# Designing a minibinder against the L7ae surface around W84

The target, the ribosomal protein L7ae from Synergistales, posed a mixed chemical problem. Its binding site combined an exposed aromatic ring (W84), several positive charges (R23, R50, R81, K83), a few negative ones (E47, E82, E88) and polar or small residues (S24, G25, Q26, Q51, N52). A binder had to cover the greasy parts without burying charges that had no partner.

Target sequence: MPLNELASNRRVVGVRQVSRKMRSGQLQKLFLARDAEEERVKELLEEAERQNLELEWCETMEMLGRACAISRKAAAAGLLREKWKNIE

The starting binder was a 91-residue minibinder. Its strands 3 and 4 lay against the target's G25–Q26 and R81–W84 loops, while its helix 1 ran along R23, E47, R50 and Q51.

Starting binder sequence: MPKRYKLSVGKYSFILFIKDGKYYVMYDEDGDPIVAIFKNARSFMSFFISFLRNNKLISESVFDETMSVFKELLSEEDFEEFKSRFLKALQ

Co-folded model of the target and the binder:
Amino acid sequence: MPLNELASNRRVVGVRQVSRKMRSGQLQKLFLARDAEEERVKELLEEAERQNLELEWCETMEMLGRACAISRKAAAAGLLREKWKNIE
Amino acid sequence: MPKRYKLSVGKYSFILFIKDGKYYVMYDEDGDPIVAIFKNARSFMSFFISFLRNNKLISESVFDETMSVFKELLSEEDFEEFKSRFLKALQ
Repeated sequence: MPLNELASNRRVVGVRQVSRKMRSGQLQKLFLARDAEEERVKELLEEAERQNLELEWCETMEMLGRACAISRKAAAAGLLREKWKNIE
Repeated sequence: MPKRYKLSVGKYSFILFIKDGKYYVMYDEDGDPIVAIFKNARSFMSFFISFLRNNKLISESVFDETMSVFKELLSEEDFEEFKSRFLKALQ
């Protein structure tokens, strides 16, 4: 169930929010929709490669939005890293 | 408890260590105590260097302390790779 992880409340949705979390090191996994315009996701893809971040593709923005339990399409989503006080 | 290493760069105070073969980076991001965990040295290096680059923290002023910490943290082979990549990012 590859998109199952996005049913969690530890996800962010949308290119802007995903970008912000990724650049601050808070993102452990990136999800991108294959039918998103390249310009919208280009920088996210490049940064994910620089970080060697786990990436999963979803076929359509509609599917990705649905996986995130929102009423709109989504070009990108991500899973947040854990907070360290929960590691012990 | 594994030996933990502290490294301060800009506003960040990192705690770094290896436990059960995994690499840990702990830091505070605007009040959020974040932990990033990596299965191998290459992913750990890629994350750390990219993080510093994204925050405009790759500079000669932090080089010596960063190398000192990573030399103790990493194997000789991994440290040399890290040093090489950090020097490239300085350019």

The structures and the binding outcomes alike were computed, the outcomes from scores of predicted interfaces, and nothing here has been measured in a laboratory.

## Strands 3 and 4 and the face of helix 1

The first variant paired E29→T on strand 3 with I34→L on strand 4. No real change in binding was predicted, so the baseline stayed as it was. E29 had rested against the target's S24, and T29 made no steady contact. L34 kept I34's contact with Q26 but exchanged R81 for K83. Leucine and isoleucine are similar in size and greasiness, which may be why little changed.

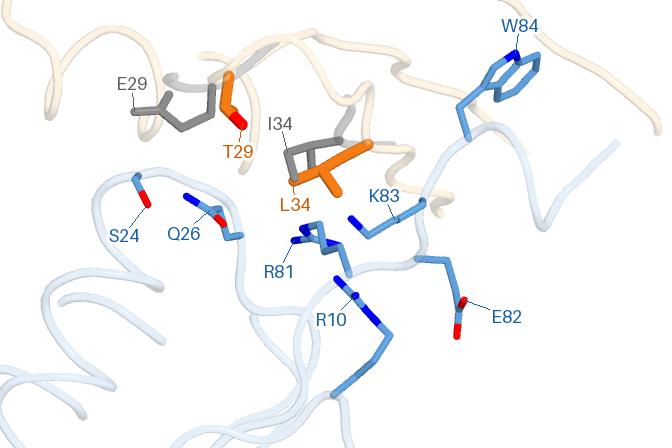
E29→T and I34→L near the target's S24, Q26, R81 and K83, with the old side chains in gray, the new ones in orange and the target's residues in blue. Dashes in these pictures mark polar contacts in a single prediction; only those that persist from model to model count as bonds in the text.

The next variant made four substitutions in the strands: Y27→L/D32→N/I34→K/I37→F. It was expected to hurt, and the baseline stood. In the baseline, Y27 hydrogen-bonded to the backbone of S24 and G25, D32 formed a salt bridge with K83, and I34 covered Q26 and R81. The new side chains could not be placed reliably, so their contacts can't be read. One likely problem was charge: N32 could no longer pair with K83, and K34 brought a positive charge towards R81.

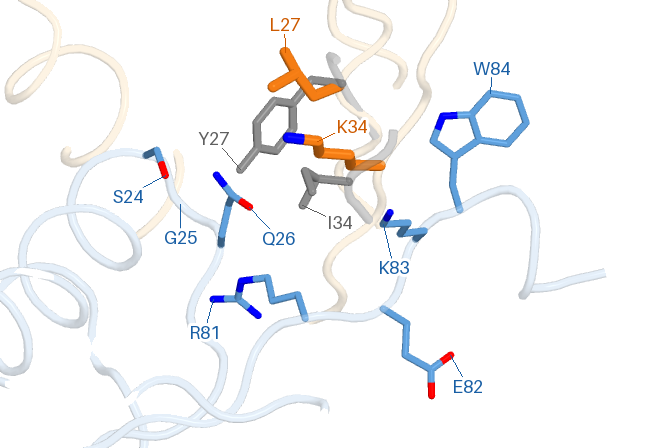
Y27→L and I34→K, laid onto the earlier pose, near the target's S24, G25, Q26 and R81.

P33→S/A36→L on strand 4 were then combined with S43→N/F47→D on helix 1. The prediction was a loss, and none of the four was kept. P33 had covered K83 and W84, A36 had touched R81, S43 had hydrogen-bonded to N52, and F47 had sat on G25. The variant's own contacts were too uncertain to interpret. Replacing greasy F47 with a charged side chain probably cost nonpolar contact, but the four effects can't be separated.

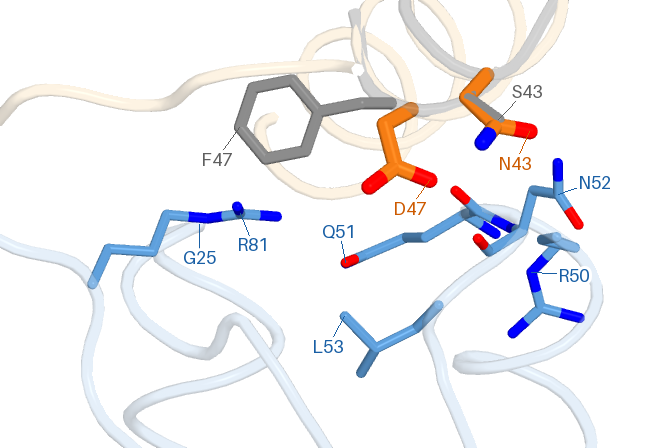
S43→N and F47→D, laid onto the earlier pose, near the target's G25, N52 and R81.

## Strand 3 and the end of helix 1

Two strand 3 positions changed next, Y27→W and E29→D. A predicted gain followed, and both substitutions entered the baseline. W27 lost Y27's hydrogen bonds to the S24 and G25 backbone, but it covered G25 and its own backbone hydrogen-bonded to W84. D29 exchanged contact with S24 for a hydrogen bond to Q26. The broad tryptophan ring plausibly suited the flat surface at G25, though neither change was tested alone.

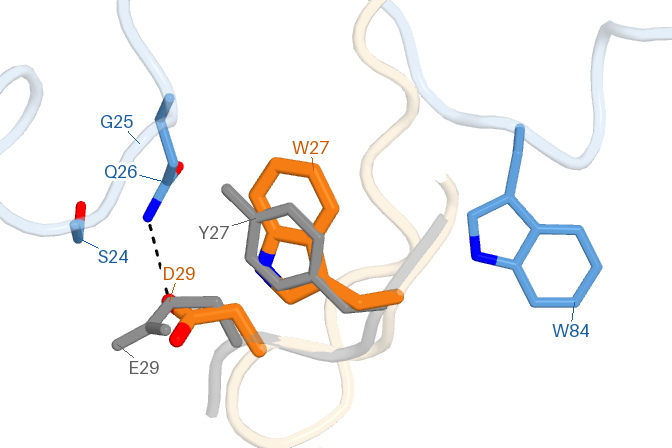
Y27→W and E29→D near the target's S24, G25, Q26 and W84.

M26→L, also on strand 3, came with N55→Q near the end of helix 1. Together they gave a large predicted gain and were carried forward. L26 kept M26's contact with W84. N55 had hardly met R23, whereas Q55 hydrogen-bonded to that residue's backbone. Glutamine's longer side chain offers a simple reason for the new bond, but the share owed to each substitution is unknown.

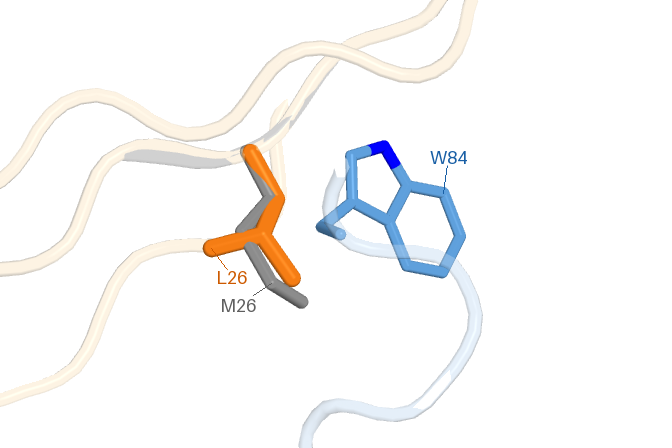
M26→L against the target's W84.

## Strand 4 and the neighboring helix face

The following variant put acids at two greasy positions, I37→D on strand 4 and F47→E on helix 1. It was expected to hurt badly, and the baseline held. I37 had made only slight contact with R81, while F47 had covered both G25 and R81. Neither acid had a dependable position in the model. An acid could in principle have paired with R81, but losing the phenylalanine's nonpolar surface probably mattered more.

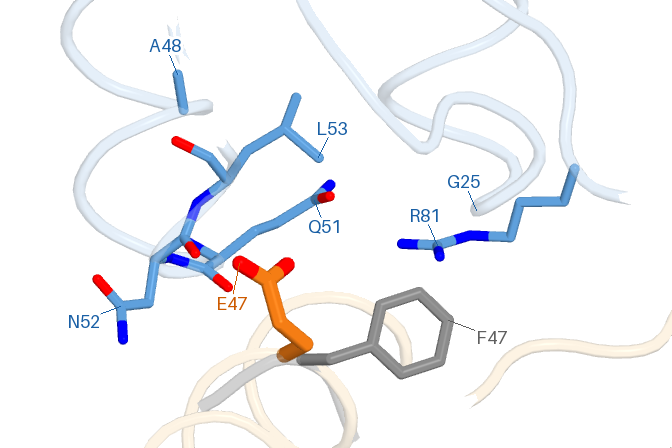
F47→E, laid onto the earlier pose, near the target's G25, Q51, N52 and R81.

Four scattered substitutions followed: P2→M in a loop, V35→E/F38→L on strand 4 and R42→K on helix 1. This set was expected to help, and all four joined the baseline. E35 kept the backbone pairing with E82 and the contact with W84, though its side chain no longer rested on E82. Residues 2 and 42 had no steady contact before or after, and position 38 only grazed R81. These contacts don't explain the gain.

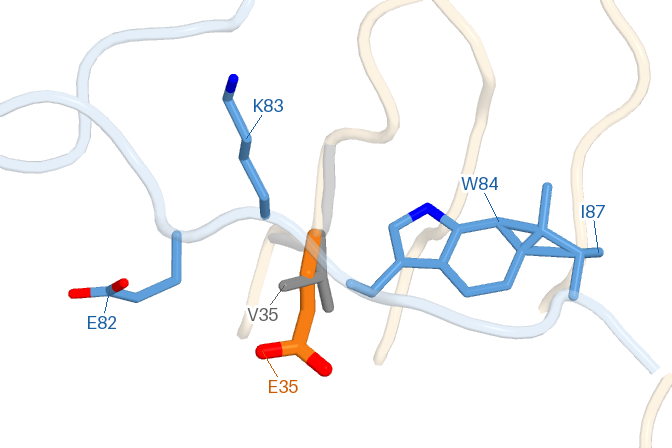
V35→E near the target's E82, K83, W84 and I87.

Smaller adjustments came next, with R4→L in a loop, L26→V on strand 3 and D32→E/I34→V on strand 4. The predicted loss was large, and none was kept. V26 still met W84, but E32 only rested against K83 where D32 had made a salt bridge. V34 merely grazed R81, E82 and W84, losing I34's contact with Q26. Valine's smaller size may account for that thinner cover.

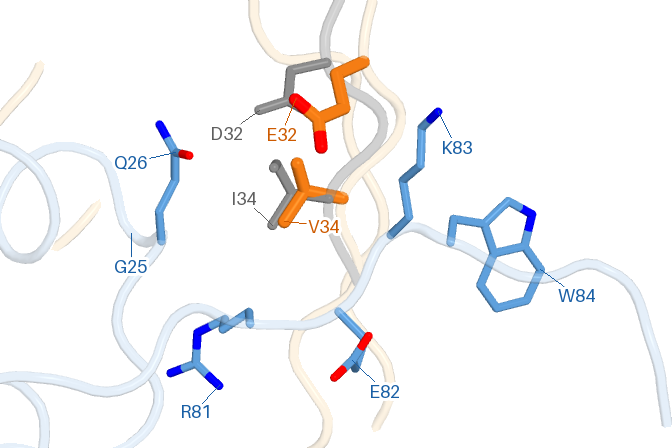
D32→E and I34→V near the target's Q26, R81, K83 and W84.

I15→V on strand 2 was joined by P33→F/I34→T/I37→V on strand 4. Binding was predicted to weaken, so the baseline was unchanged. F33 kept P33's backbone pairing with W84 but left the K83 and W84 side chains for I87. T34 held R81 and gained a hydrogen bond to K83, yet lost Q26. The D32–K83 salt bridge also disappeared, a likely cost because it had joined opposite charges.

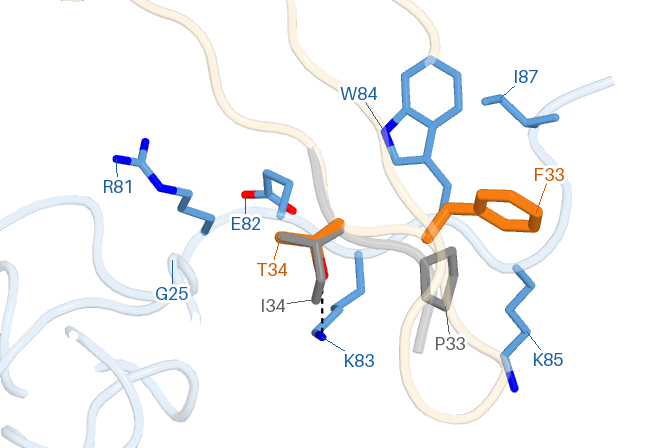
P33→F and I34→T near the target's R81, K83, W84 and I87.

## The strand 4 turn facing K83 and W84

R4→W in a loop and P33→D at the start of strand 4 made up the next variant. A large loss was predicted, and both were dropped. R4 had only skimmed E88, and W4 moved onto I87. D33 kept the backbone pairing with W84 and some contact with its side chain, but no longer touched K83. The contacts changed too little to explain so large a drop.

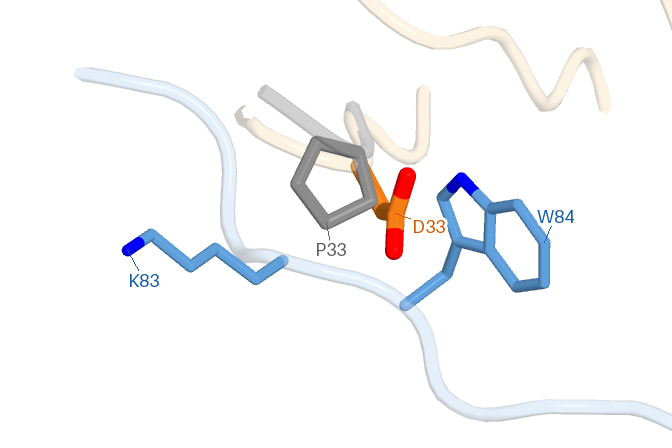
P33→D near the target's K83 and W84.

Four contact positions then changed together: L26→G, I34→H, F47→L and N54→S. Binding was expected to suffer greatly, and the baseline remained. L26 had covered W84, I34 had covered Q26 and R81, F47 had covered G25 and R81, and N54 had hydrogen-bonded to E47 and the R23 backbone. No replacement could be positioned with confidence. Glycine has no side chain with which to cover W84, a probable part of the loss.

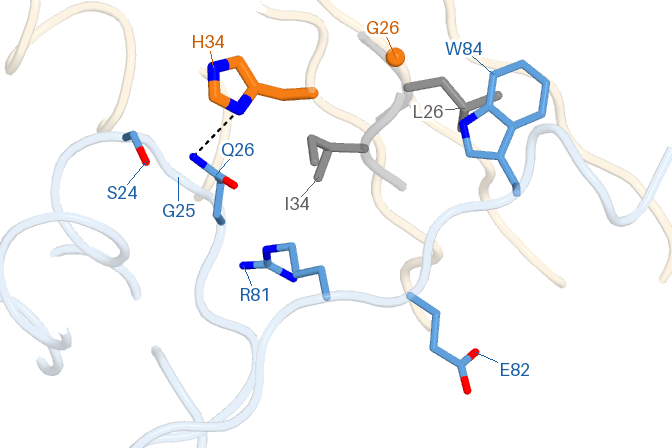
L26→G and I34→H near the target's Q26, R81 and W84.

The next set was D32→E/E35→Y/L38→A on strand 4 and R85→E on helix 3. It brought a large predicted loss and was not adopted. Y35 actually touched more of the target than E35 had, reaching E82, K83 and W84. Elsewhere, however, E32 only grazed K83, and D29's hydrogen bond to Q26 was gone. More contact at one position evidently did not make up for the rest, and the weakened charge pairing at K83 may have contributed.

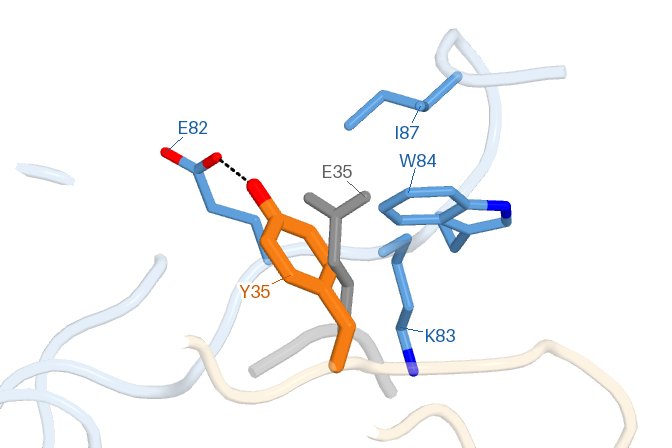
E35→Y near the target's E82, K83, W84 and I87.

I34→Y on strand 4 was tried with R85→D on helix 3. This too was expected to hurt badly, leaving the baseline in place. Y34 hydrogen-bonded to Q26 and met K83, but gave up R81 and the backbone hydrogen bond to W84. The binder's R85 had lain near the target's R50, and D85 made no steady contact. Tyrosine's bulk and polarity perhaps suited this spot less well than isoleucine, although R85→D clouds the comparison.

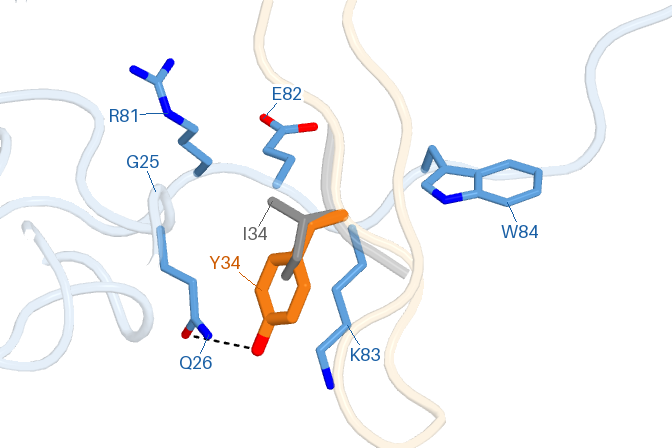
I34→Y near the target's Q26, R81, K83 and W84.

Two adjacent strand 4 residues changed in I34→K/E35→D. The outcome was a large predicted loss, and neither was retained. I34 had covered Q26 and R81, while E35 had paired with E82 through the backbone and rested on W84. The new contacts could not be read with confidence. K34 would have placed a positive charge near R81 and K83, a plausible source of repulsion.

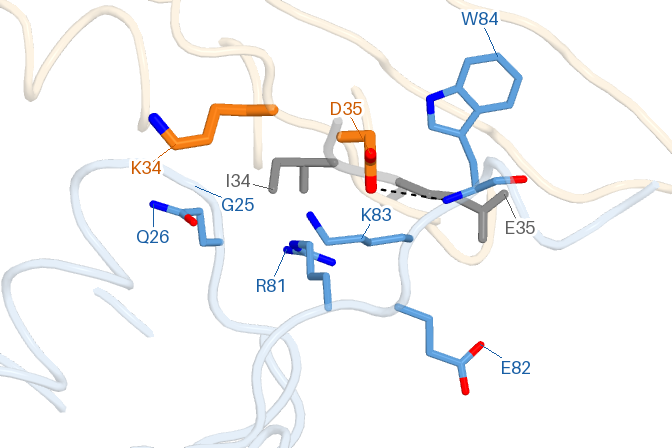
I34→K and E35→D near the target's Q26, R81, K83 and W84.

## Strand 3, strand 4 and helix 1 revisited

L26→I on strand 3 was paired with D32→W on strand 4. The pair was expected to hurt, and the baseline kept L26 and D32. I26 still covered W84, and W32 rested on K83. But tryptophan carries no negative charge, so the salt bridge was lost. The backbone hydrogen bonds from W27 and I34 to W84 also vanished.

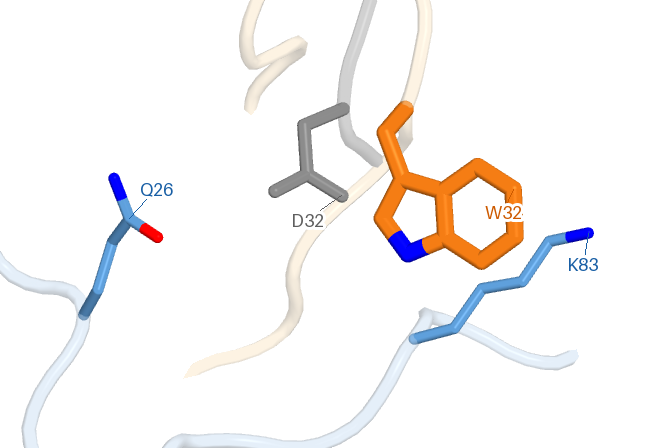
D32→W near the target's Q26 and K83.

A36→V on strand 4 and F47→N on helix 1 were then tested together. Binding was predicted to fall sharply, so both were left out. A36 had sat against R81, and F47 against G25 and R81, but the new side chains had no trustworthy placement. Polar asparagine could not replace phenylalanine's greasy surface, which probably explains part of the loss.

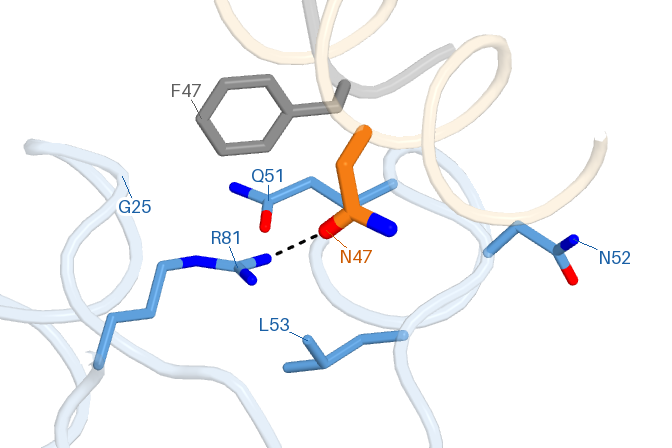
F47→N near the target's G25, Q51, N52 and R81.

Another four-part variant combined L26→F, I37→T, F47→A and N54→S. A large loss was predicted, and the baseline was kept. Its contacts were again unreadable. Alanine is far smaller than phenylalanine, and serine is shorter than asparagine, so contact with G25 and R81, and with R23 and E47, probably shrank.

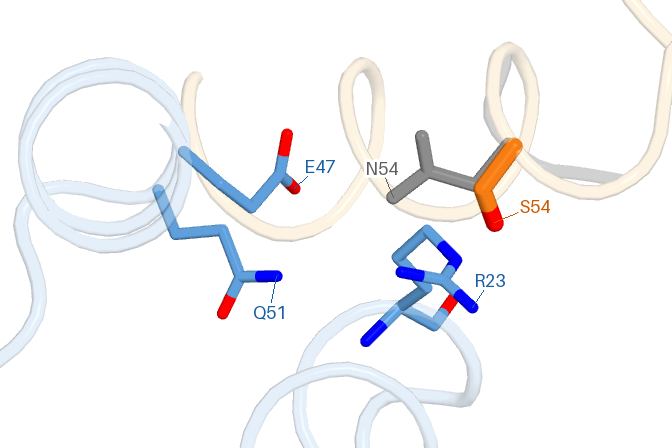
N54→S, laid onto the earlier pose, near the target's R23, E47 and Q51.

L26→M/D32→A/I34→T on the strands were joined by R53→I on helix 1. Binding was expected to weaken, and nothing was carried forward. M26 covered W84 and I87, and T34 kept I34's contacts while adding a hydrogen bond to Q26. I53 even removed a positive charge close to R50. Against these apparent benefits, A32 could not form the salt bridge with K83, and this is the likeliest cost.

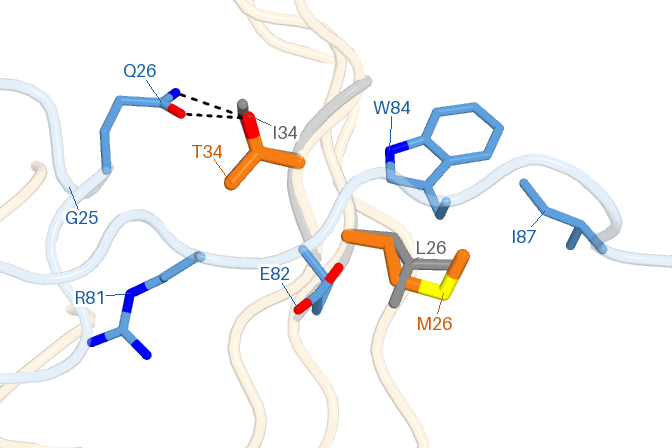
L26→M and I34→T near the target's Q26, R81, W84 and I87.

The last variant combined L38→V on strand 4 with Q55→R on helix 1. It carried a large predicted loss, and the baseline stood. Q55 had hydrogen-bonded to the backbone of R23, while L38 had only brushed R81. Neither new side chain was placed reliably. R55 would have brought a positive charge close to R23, so repulsion is a reasonable suspicion.

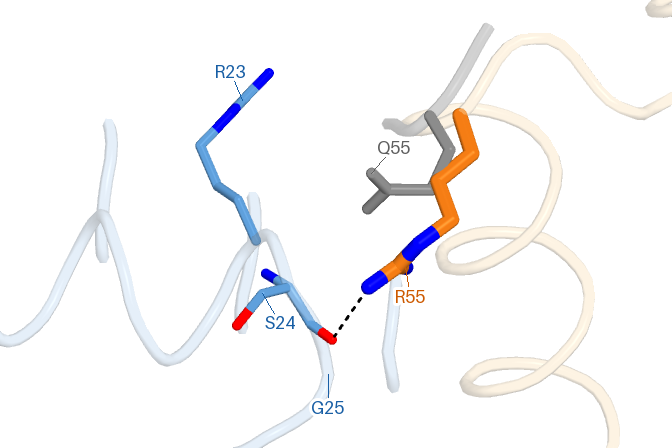
Q55→R near the target's R23, S24 and G25.

## The best design and what this target wants

The overall best was the baseline that came out of the P2→M/V35→E/F38→L/R42→K variant. It also carried Y27→W, E29→D, M26→L and N55→Q, and its predicted gain over the starting binder was large.

Final binder sequence: MMKRYKLSVGKYSFILFIKDGKYYVLWDDDGDPIEAILKNAKSFMSFFISFLRNQKLISESVFDETMSVFKELLSEEDFEEFKSRFLKALQ

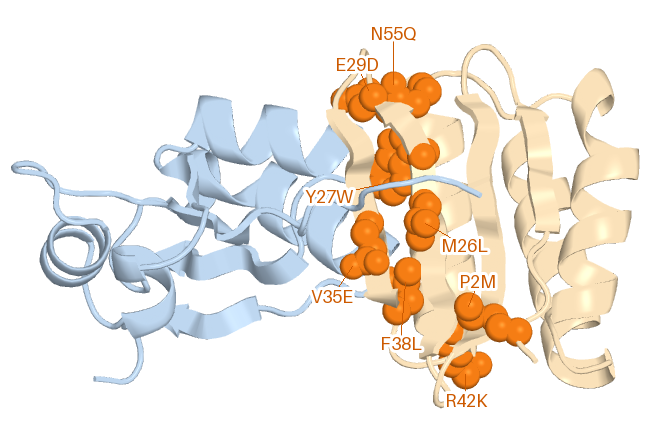
The whole final complex, with the target in pale blue, the binder in pale orange and the side chains that differ from the start as orange spheres.

For this target, the predictions favored a greasy center with well-placed polar and charged groups around it. Most substitutions were tried in company, so these lessons describe patterns, not isolated effects.

At W84, they favored leucine at binder position 26 and proline at 33. Valine, isoleucine and methionine at 26 still touched W84, but only in variants that lost overall, so contact alone was no guarantee.

Position 34 favored a medium-sized greasy residue over Q26 and R81. Isoleucine stayed throughout, and leucine was about level in its one early trial. Lysine, histidine, tyrosine, valine and threonine appeared only in losing sets. Position 47 favored phenylalanine against G25 and R81, and every acidic, polar or smaller replacement came with a loss.

For K83, the predictions favored aspartate at position 32. Even glutamate, with the same charge, lost the salt bridge both times it was tried. Beside it, tryptophan at 27 and aspartate at 29 arrived together in a gain, serving G25, W84 and Q26.

Along helix 1, asparagine at 54 and glutamine at 55 suited R23 and E47 through hydrogen bonds. The predictions advise against shortening 54 to serine or placing a positive charge at 55. Glutamate at 35 belonged to the best design, but the contacts don't show why.